Substitutions in a minibinder against a SANT/Myb domain

The surface this binder covers, on a SANT/Myb domain from Hexamita inflata, is mostly helical, with lysines and arginines scattered around a nonpolar patch. All structures and binding outcomes here are computed, not measured, and may be mistaken.

Target sequence: MAVQLRFATRADDTAVFTNDRELCSQVNEHLATHGQKFFWTSLQALMPSKTVKQLREYYQNSFLRVLYDSQIDVQDKELLREMIESQREASPTDIANQFLEVCQNKNYFRRNIVMYVINMKRK

Starting 93-residue minibinder: SNPSGLSEAEIRKLMGQFFAEAAAAVEKIIEKYILEDASDDEIKKIVEKFLDKELAKQPQFSESDKKFLKDNGMDEFENFMTEYNAFAAEENS

The binder's first and third helices meet over target V114, M115 and I118, and the third also runs past target K37, R56 and R111. Each variant is compared with the parent, the best design so far. Its substitutions are carried forward only when it becomes the new parent.

1. Would you expect K28R, D65Y and N72H to loosen the binder's hold? Result: No, the predicted hold is about the same, and the parent stays. R28 keeps the salt bridge to target D94 and trades contact with target T93 for a hydrogen bond to S91. Y65 and H72 give up links to target K37 and R56, so those links may be dispensable or their loss offset.

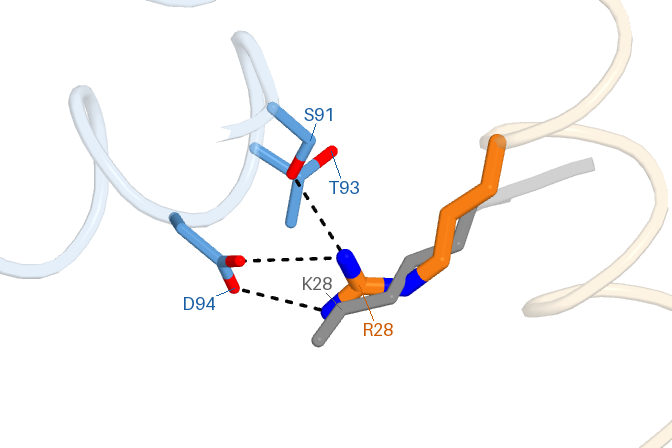
K28R beside target S91, T93 and D94, with the old side chain gray, the new one orange and target residues blue. Throughout, dashed lines are the polar contacts of just the one model drawn; the text follows the consensus of the predictions, so the two can differ.

2. Say whether R12N raises binding. Result: It does in the prediction, and this variant becomes the parent. Both side chains rest against target F38 from the first helix, so the contacts do not explain the gain. Shedding a positive charge near a basic surface may help.

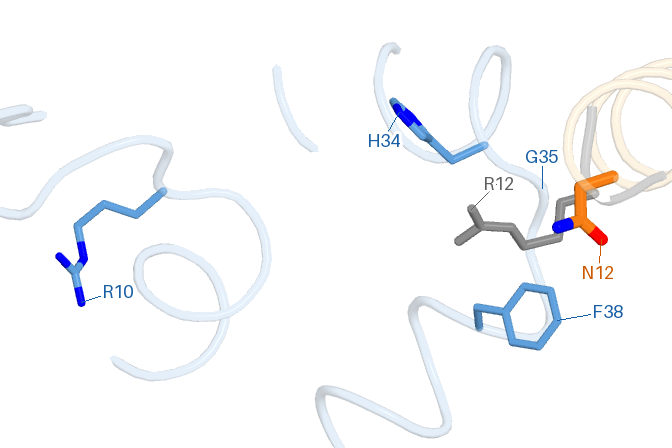
R12N near target H34, G35 and F38.

3. Judge the N72L, N79M and F87M variant: does binding drop? Result: No, predicted binding climbs, giving a new parent. Along the third helix, L72 replaces a hydrogen bond to target R56 with packing against Q36 and R56. Where N79 only grazes target R111, M79 lies against target E57 and Q60. M87 keeps the phenylalanine's partners, target M115, Y116 and N119. Broader packing plausibly helps, though no single substitution can take the credit.

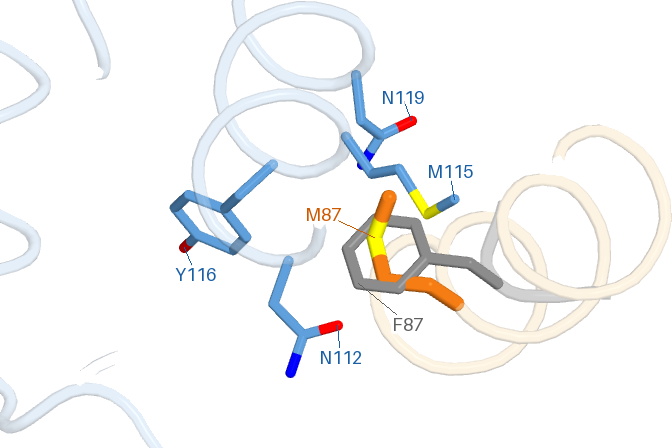
F87M beside target M115, Y116 and N119.

4. Does the D75E, Y84I and E91W variant bind more tightly than the parent? Result: No, it is predicted to bind far less tightly. In the parent, D75 touches target K53, Y84 covers target M115, I118 and N119, and E91 pairs with target K77. The variant cannot be placed reliably, leaving the responsible substitution unknown.

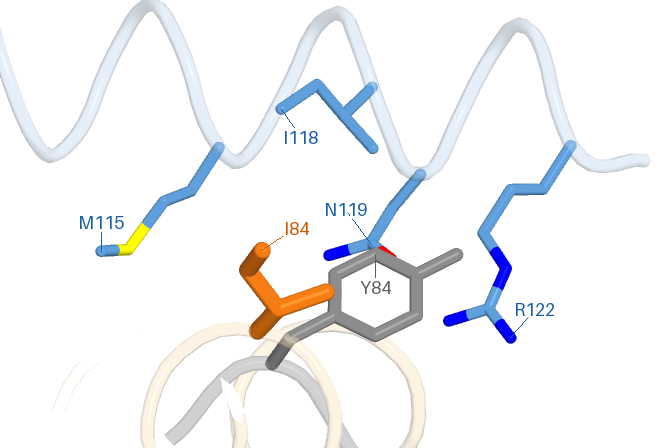
Y84I with target M115, I118, N119 and R122.

5. What is M79L likely to do to binding? Result: Likely diminish it, according to the model. Methionine lies along target E57 and Q60, whereas leucine touches target Q60 and R111. Both are nonpolar, so shape probably matters, with the flexible, unbranched chain fitting better.

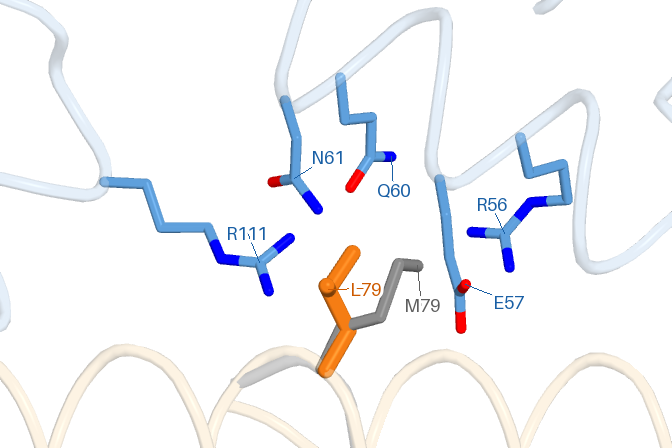
M79L among target E57, Q60 and R111.

6. Would you expect E83Q to loosen the hold? Result: No, the computed hold is essentially unchanged, and the parent stays. Third-helix E83 forms salt bridges with target R65 and R111. Glutamine instead hydrogen-bonds to target R111 and still rests on M115, suggesting that a polar side chain of this size can serve without the charge.

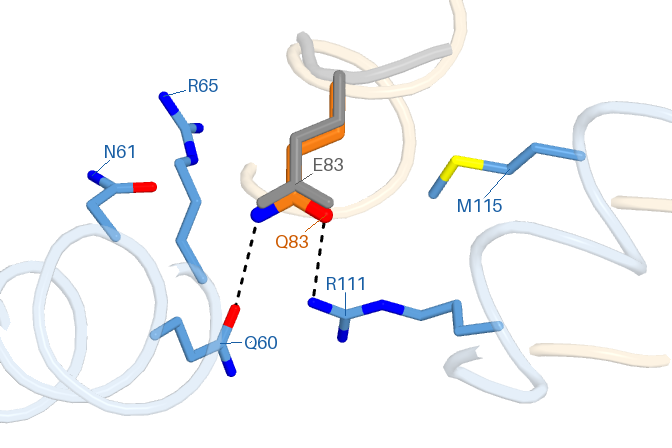
E83Q beside target R65, R111 and M115.

7. Say whether M79I raises binding. Result: It doesn't; it lowers predicted binding. Isoleucine keeps contact with target E57 but loses Q60. Like leucine, it is branched and shorter than methionine, which supports the inference that this site rewards flexibility and reach.

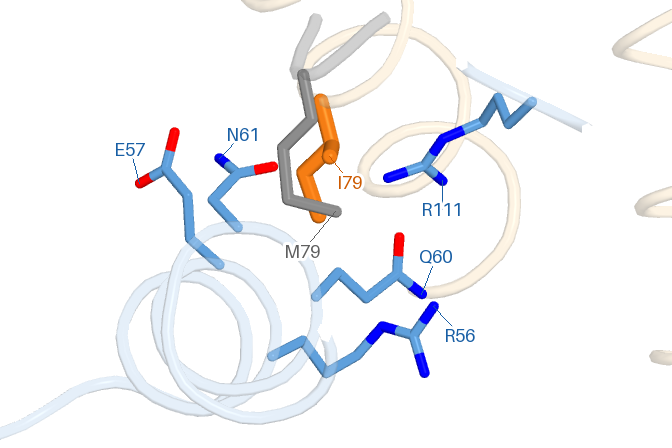
M79I near target E57, Q60 and R111.

8. Judge L35A with M87E: does binding drop? Result: Yes, predicted binding drops sharply, and no dependable bound arrangement emerges. The parent's first-helix L35 nestles among target P92, I118, K121 and R122, while M87 covers target M115, Y116 and N119. Shrinking one nonpolar side chain or charging the other could each spoil the packing.

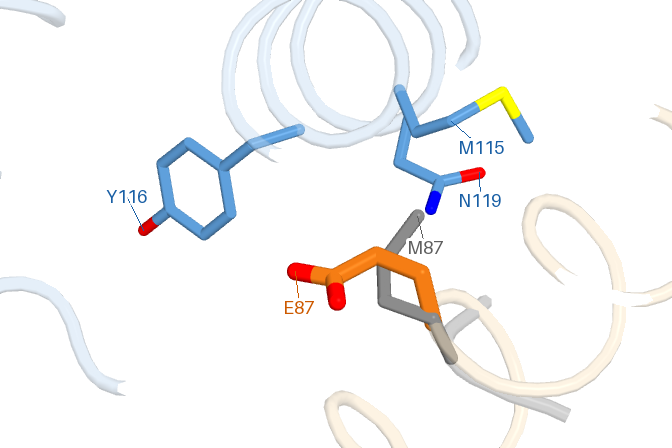
M87E with target M115, Y116 and N119.

9. Does the E27N, F68Y and E76D variant bind more tightly than the parent? Result: No, far less tightly in the model. Position 27 loses its salt bridge to target R110, and position 68 keeps target K37 but leaves Q36. The shorter D76 still pairs with target R111 but misses R56 and Q60. Binder F80 also leaves target I118, so the damage may be cumulative.

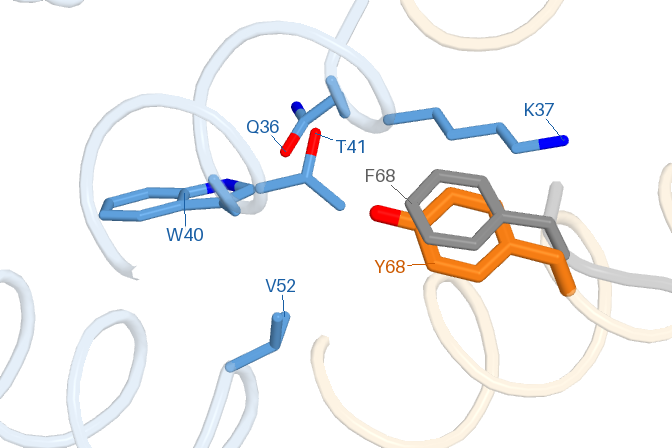
F68Y near target Q36 and K37.

10. What are F19H, E31K and M79I likely to do to binding? Result: Greatly diminish it, the model predicts. H19 still touches target Q36. K31, on the first helix, loses contact with target P92 and the hydrogen bond to the T93 backbone, and binder E27 parts from target R110. Reversing a charge may be costly on this basic surface, but M79I, here touching only target Q60, is already unfavorable alone.

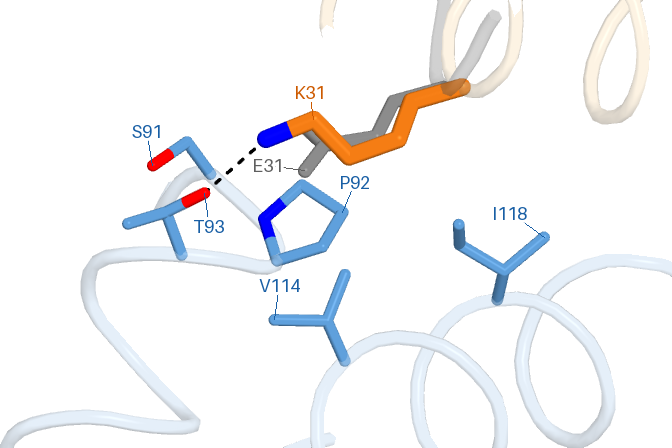
E31K beside target P92, T93, V114 and I118.

11. Would you expect I34S and E83L to loosen the hold? Result: Yes, the predicted hold loosens greatly, leaving the binder's placement uncertain. In the parent, I34 lies against target I118 and R122. Serine offers little nonpolar surface there, and leucine at 83 cannot hydrogen-bond to target R111 as glutamine can. Either change could be responsible.

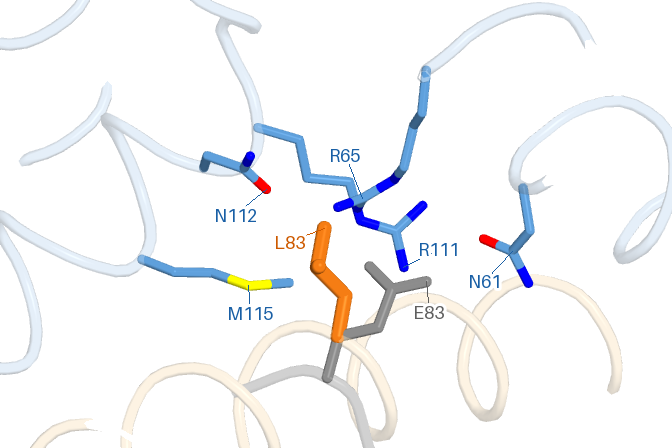
E83L near target R65, R111 and M115, with the variant laid onto the parent's pose.

12. Say whether E27L, I34Y and E91L raise binding. Result: They don't; predicted binding falls steeply, with no trustworthy complex to inspect. The variant removes the acids that pair with target R110 and K77, and puts a larger ring where I34 meets target I118 and R122. Lost charge pairing and crowding are both plausible causes.

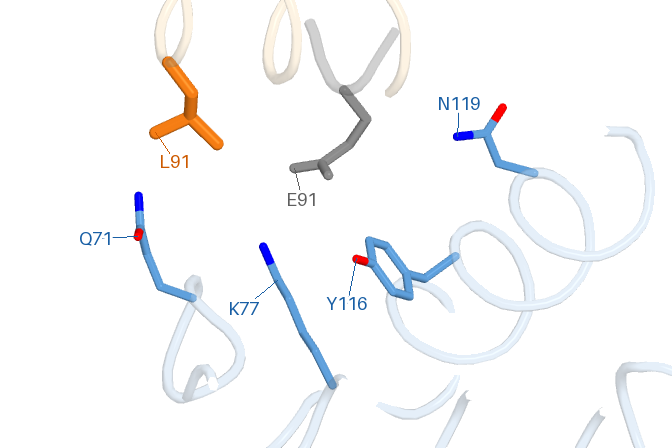
E91L near target K77 and Y116, with the variant overlaid on the parent's pose.

13. Judge K13R, D75N and Y84L together: does binding drop? Result: Yes, modelled binding drops. Position 13 remains peripheral, and position 75 trades contact with target K53 for a hydrogen bond to R56. L84 retains the tyrosine's partners, but binder E31, I34 and D37 lose contacts with target V114, I118 and R122, respectively. New contacts, such as binder N85 with target R122, apparently fail to compensate.

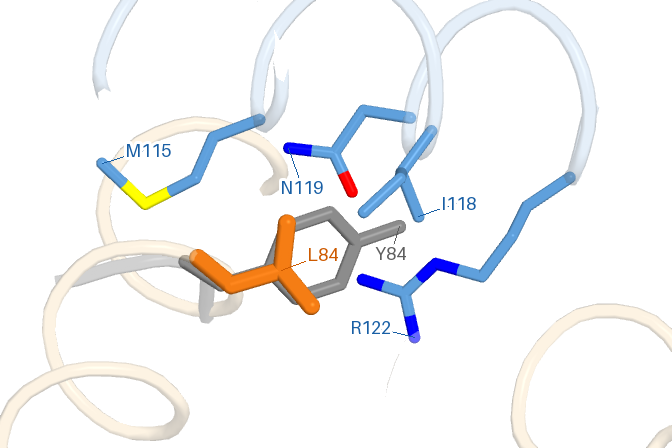
Y84L beside target M115, I118, N119 and R122.

14. Does the I34W and L35W variant bind more tightly than the parent? Result: No, it is expected to bind far less tightly, and its position on the target is unresolved. Both original side chains fit against target I118 and R122. Tryptophans are also hydrophobic but much larger, so the pair probably overfills the space.

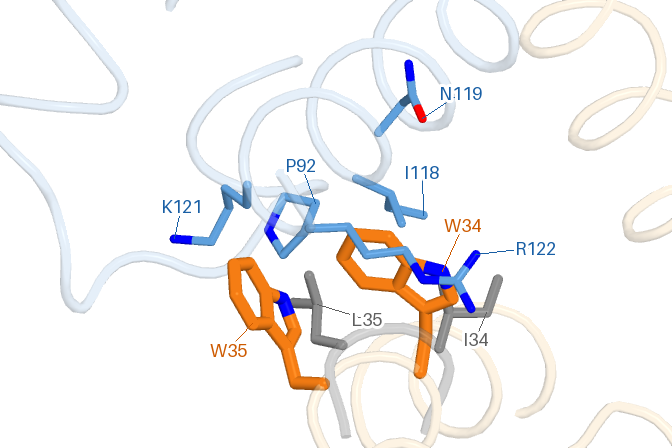
I34W and L35W near target P92, I118, K121 and R122, with the variant laid onto the parent's pose.

15. What are F68D and D75W likely to do to binding? Result: Likely diminish it severely, by this prediction. Position 68 lets go of target Q36 and K37, while position 75 moves from target K53 to Y58. The binder shifts, and its M15, F19 and D65 also lose contacts with target Q36 or K37. Either the missing ring or the added bulk could drive the shift.

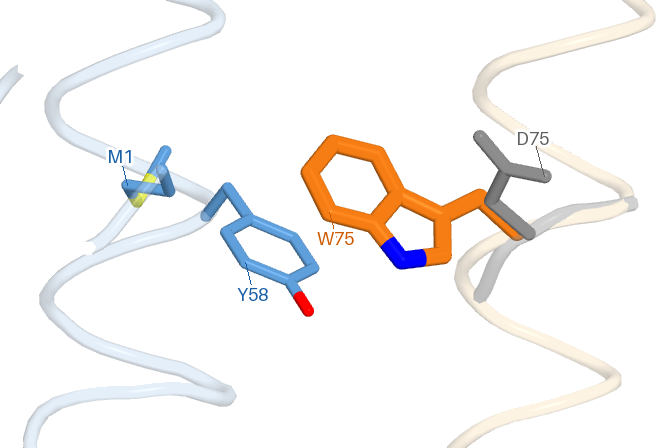
D75W with target M1 and Y58, with the old binder laid onto the new pose.

16. Would you expect M15K and L35Y to loosen the hold? Result: Yes, the computed hold is far weaker, with no reliable placement. The parent's M15 rests against target K37, where a lysine might be repelled. Tyrosine may also be too large for the leucine's site beside target P92 and I118.

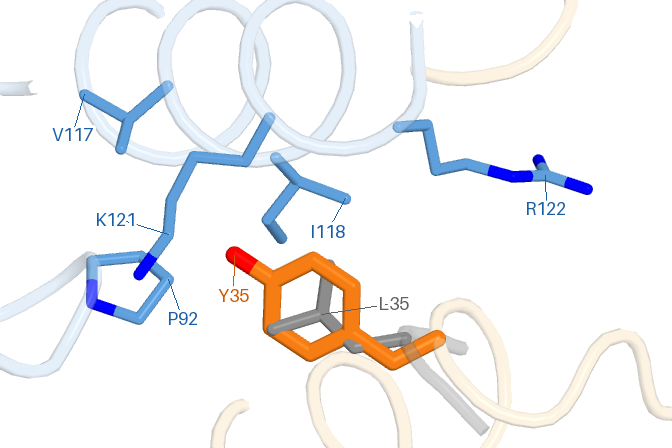
L35Y with target P92, I118, K121 and R122.

17. Say whether D65S with A88M raises binding. Result: It doesn't; predicted binding is lower. S65 only brushes target K37, losing the aspartate's salt bridge. M88 settles against target N119, but binder Y84 and N92 lose their contacts with it. The larger side chain may displace useful neighbors, though that cannot be separated from the lost charge.

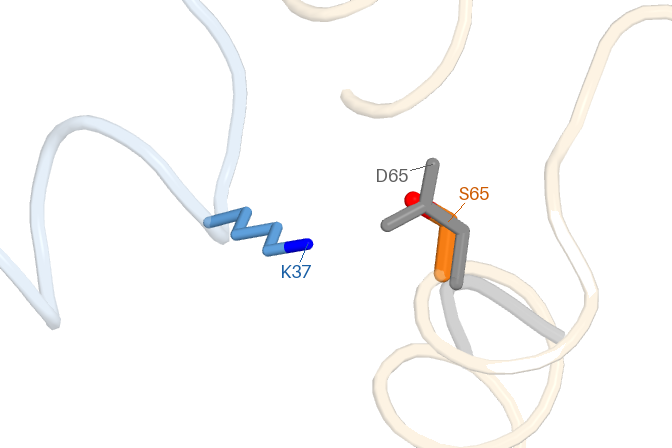
D65S beside target K37.

18. Judge A20D with D71N: does binding drop? Result: No, it is predicted to climb, and this variant becomes the parent. Neither position touches the target consistently, before or after. Binder K28 regains the salt bridge to target D94 seen in the starting design, so the benefit may be indirect; the contacts do not show how it arises.

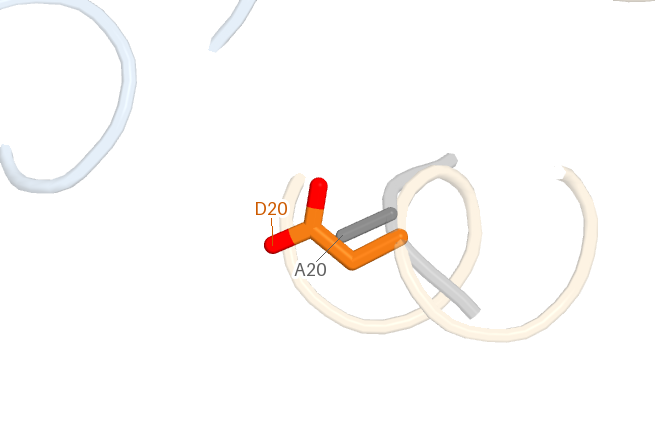
A20D, with no target residue close enough to be drawn.

19. Does the F80Y variant bind more tightly than the parent? Result: No, less tightly in the prediction. This third-helix ring keeps contact with target R111 and M115 but loses I118, and binder K28 loses its salt bridge to target D94. The added hydroxyl probably sits poorly against the nonpolar patch.

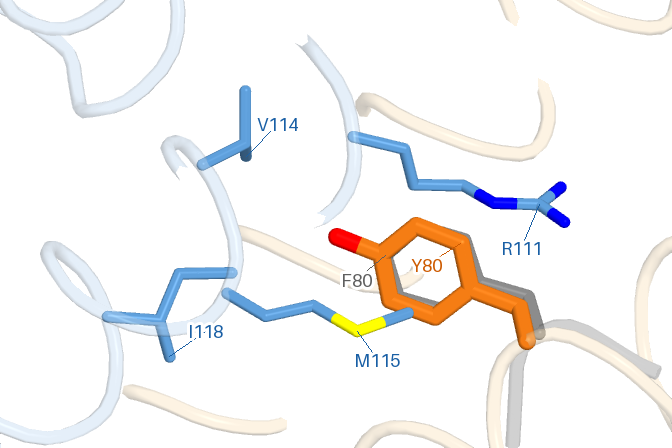
F80Y among target R111, V114, M115 and I118.

The best design is variant 18, which carries R12N, A20D, D71N, N72L, N79M and F87M. It is predicted to bind far better than the starting design, with a confidently modelled interface.

Final sequence: SNPSGLSEAEINKLMGQFFDEAAAAVEKIIEKYILEDASDDEIKKIVEKFLDKELAKQPQFSESDKKFLKNLGMDEFEMFMTEYNAMAAEENS

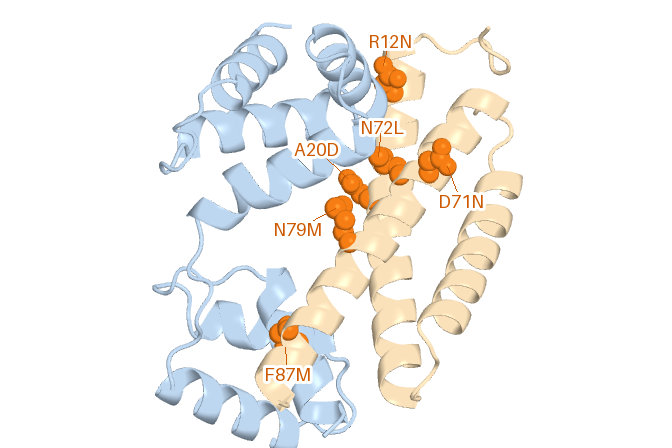
The final complex, with the target pale blue, the binder pale orange and side chains that differ from the start as orange spheres.

The predictions favor close-fitting, largely nonpolar side chains over target P92, M115 and I118, supplied by binder I34, L35, F80, Y84 and M87. Binder M15, F19, F68 and L72 cover a second area around target Q36 and K37. Single substitutions give the clearest preferences: phenylalanine over tyrosine at 80, methionine over leucine or isoleucine at 79, and asparagine over arginine at 12.

Around that packing, the favored design sets acids against the target's basic residues: binder E27 with target R110, D37 with R122, D65 with K37, and E76 with R56 and R111. Binder E31 hydrogen-bonds to target T93, binder K28 pairs with target D94, and position 83 accepts glutamate or glutamine. On the less certain evidence of combined substitutions, the predictions argue against shrinking or enlarging binder positions 34 and 35, removing the rings at 68 and 84, charging the methionines at 15 and 87, and changing the acids at 27, 31 and 76.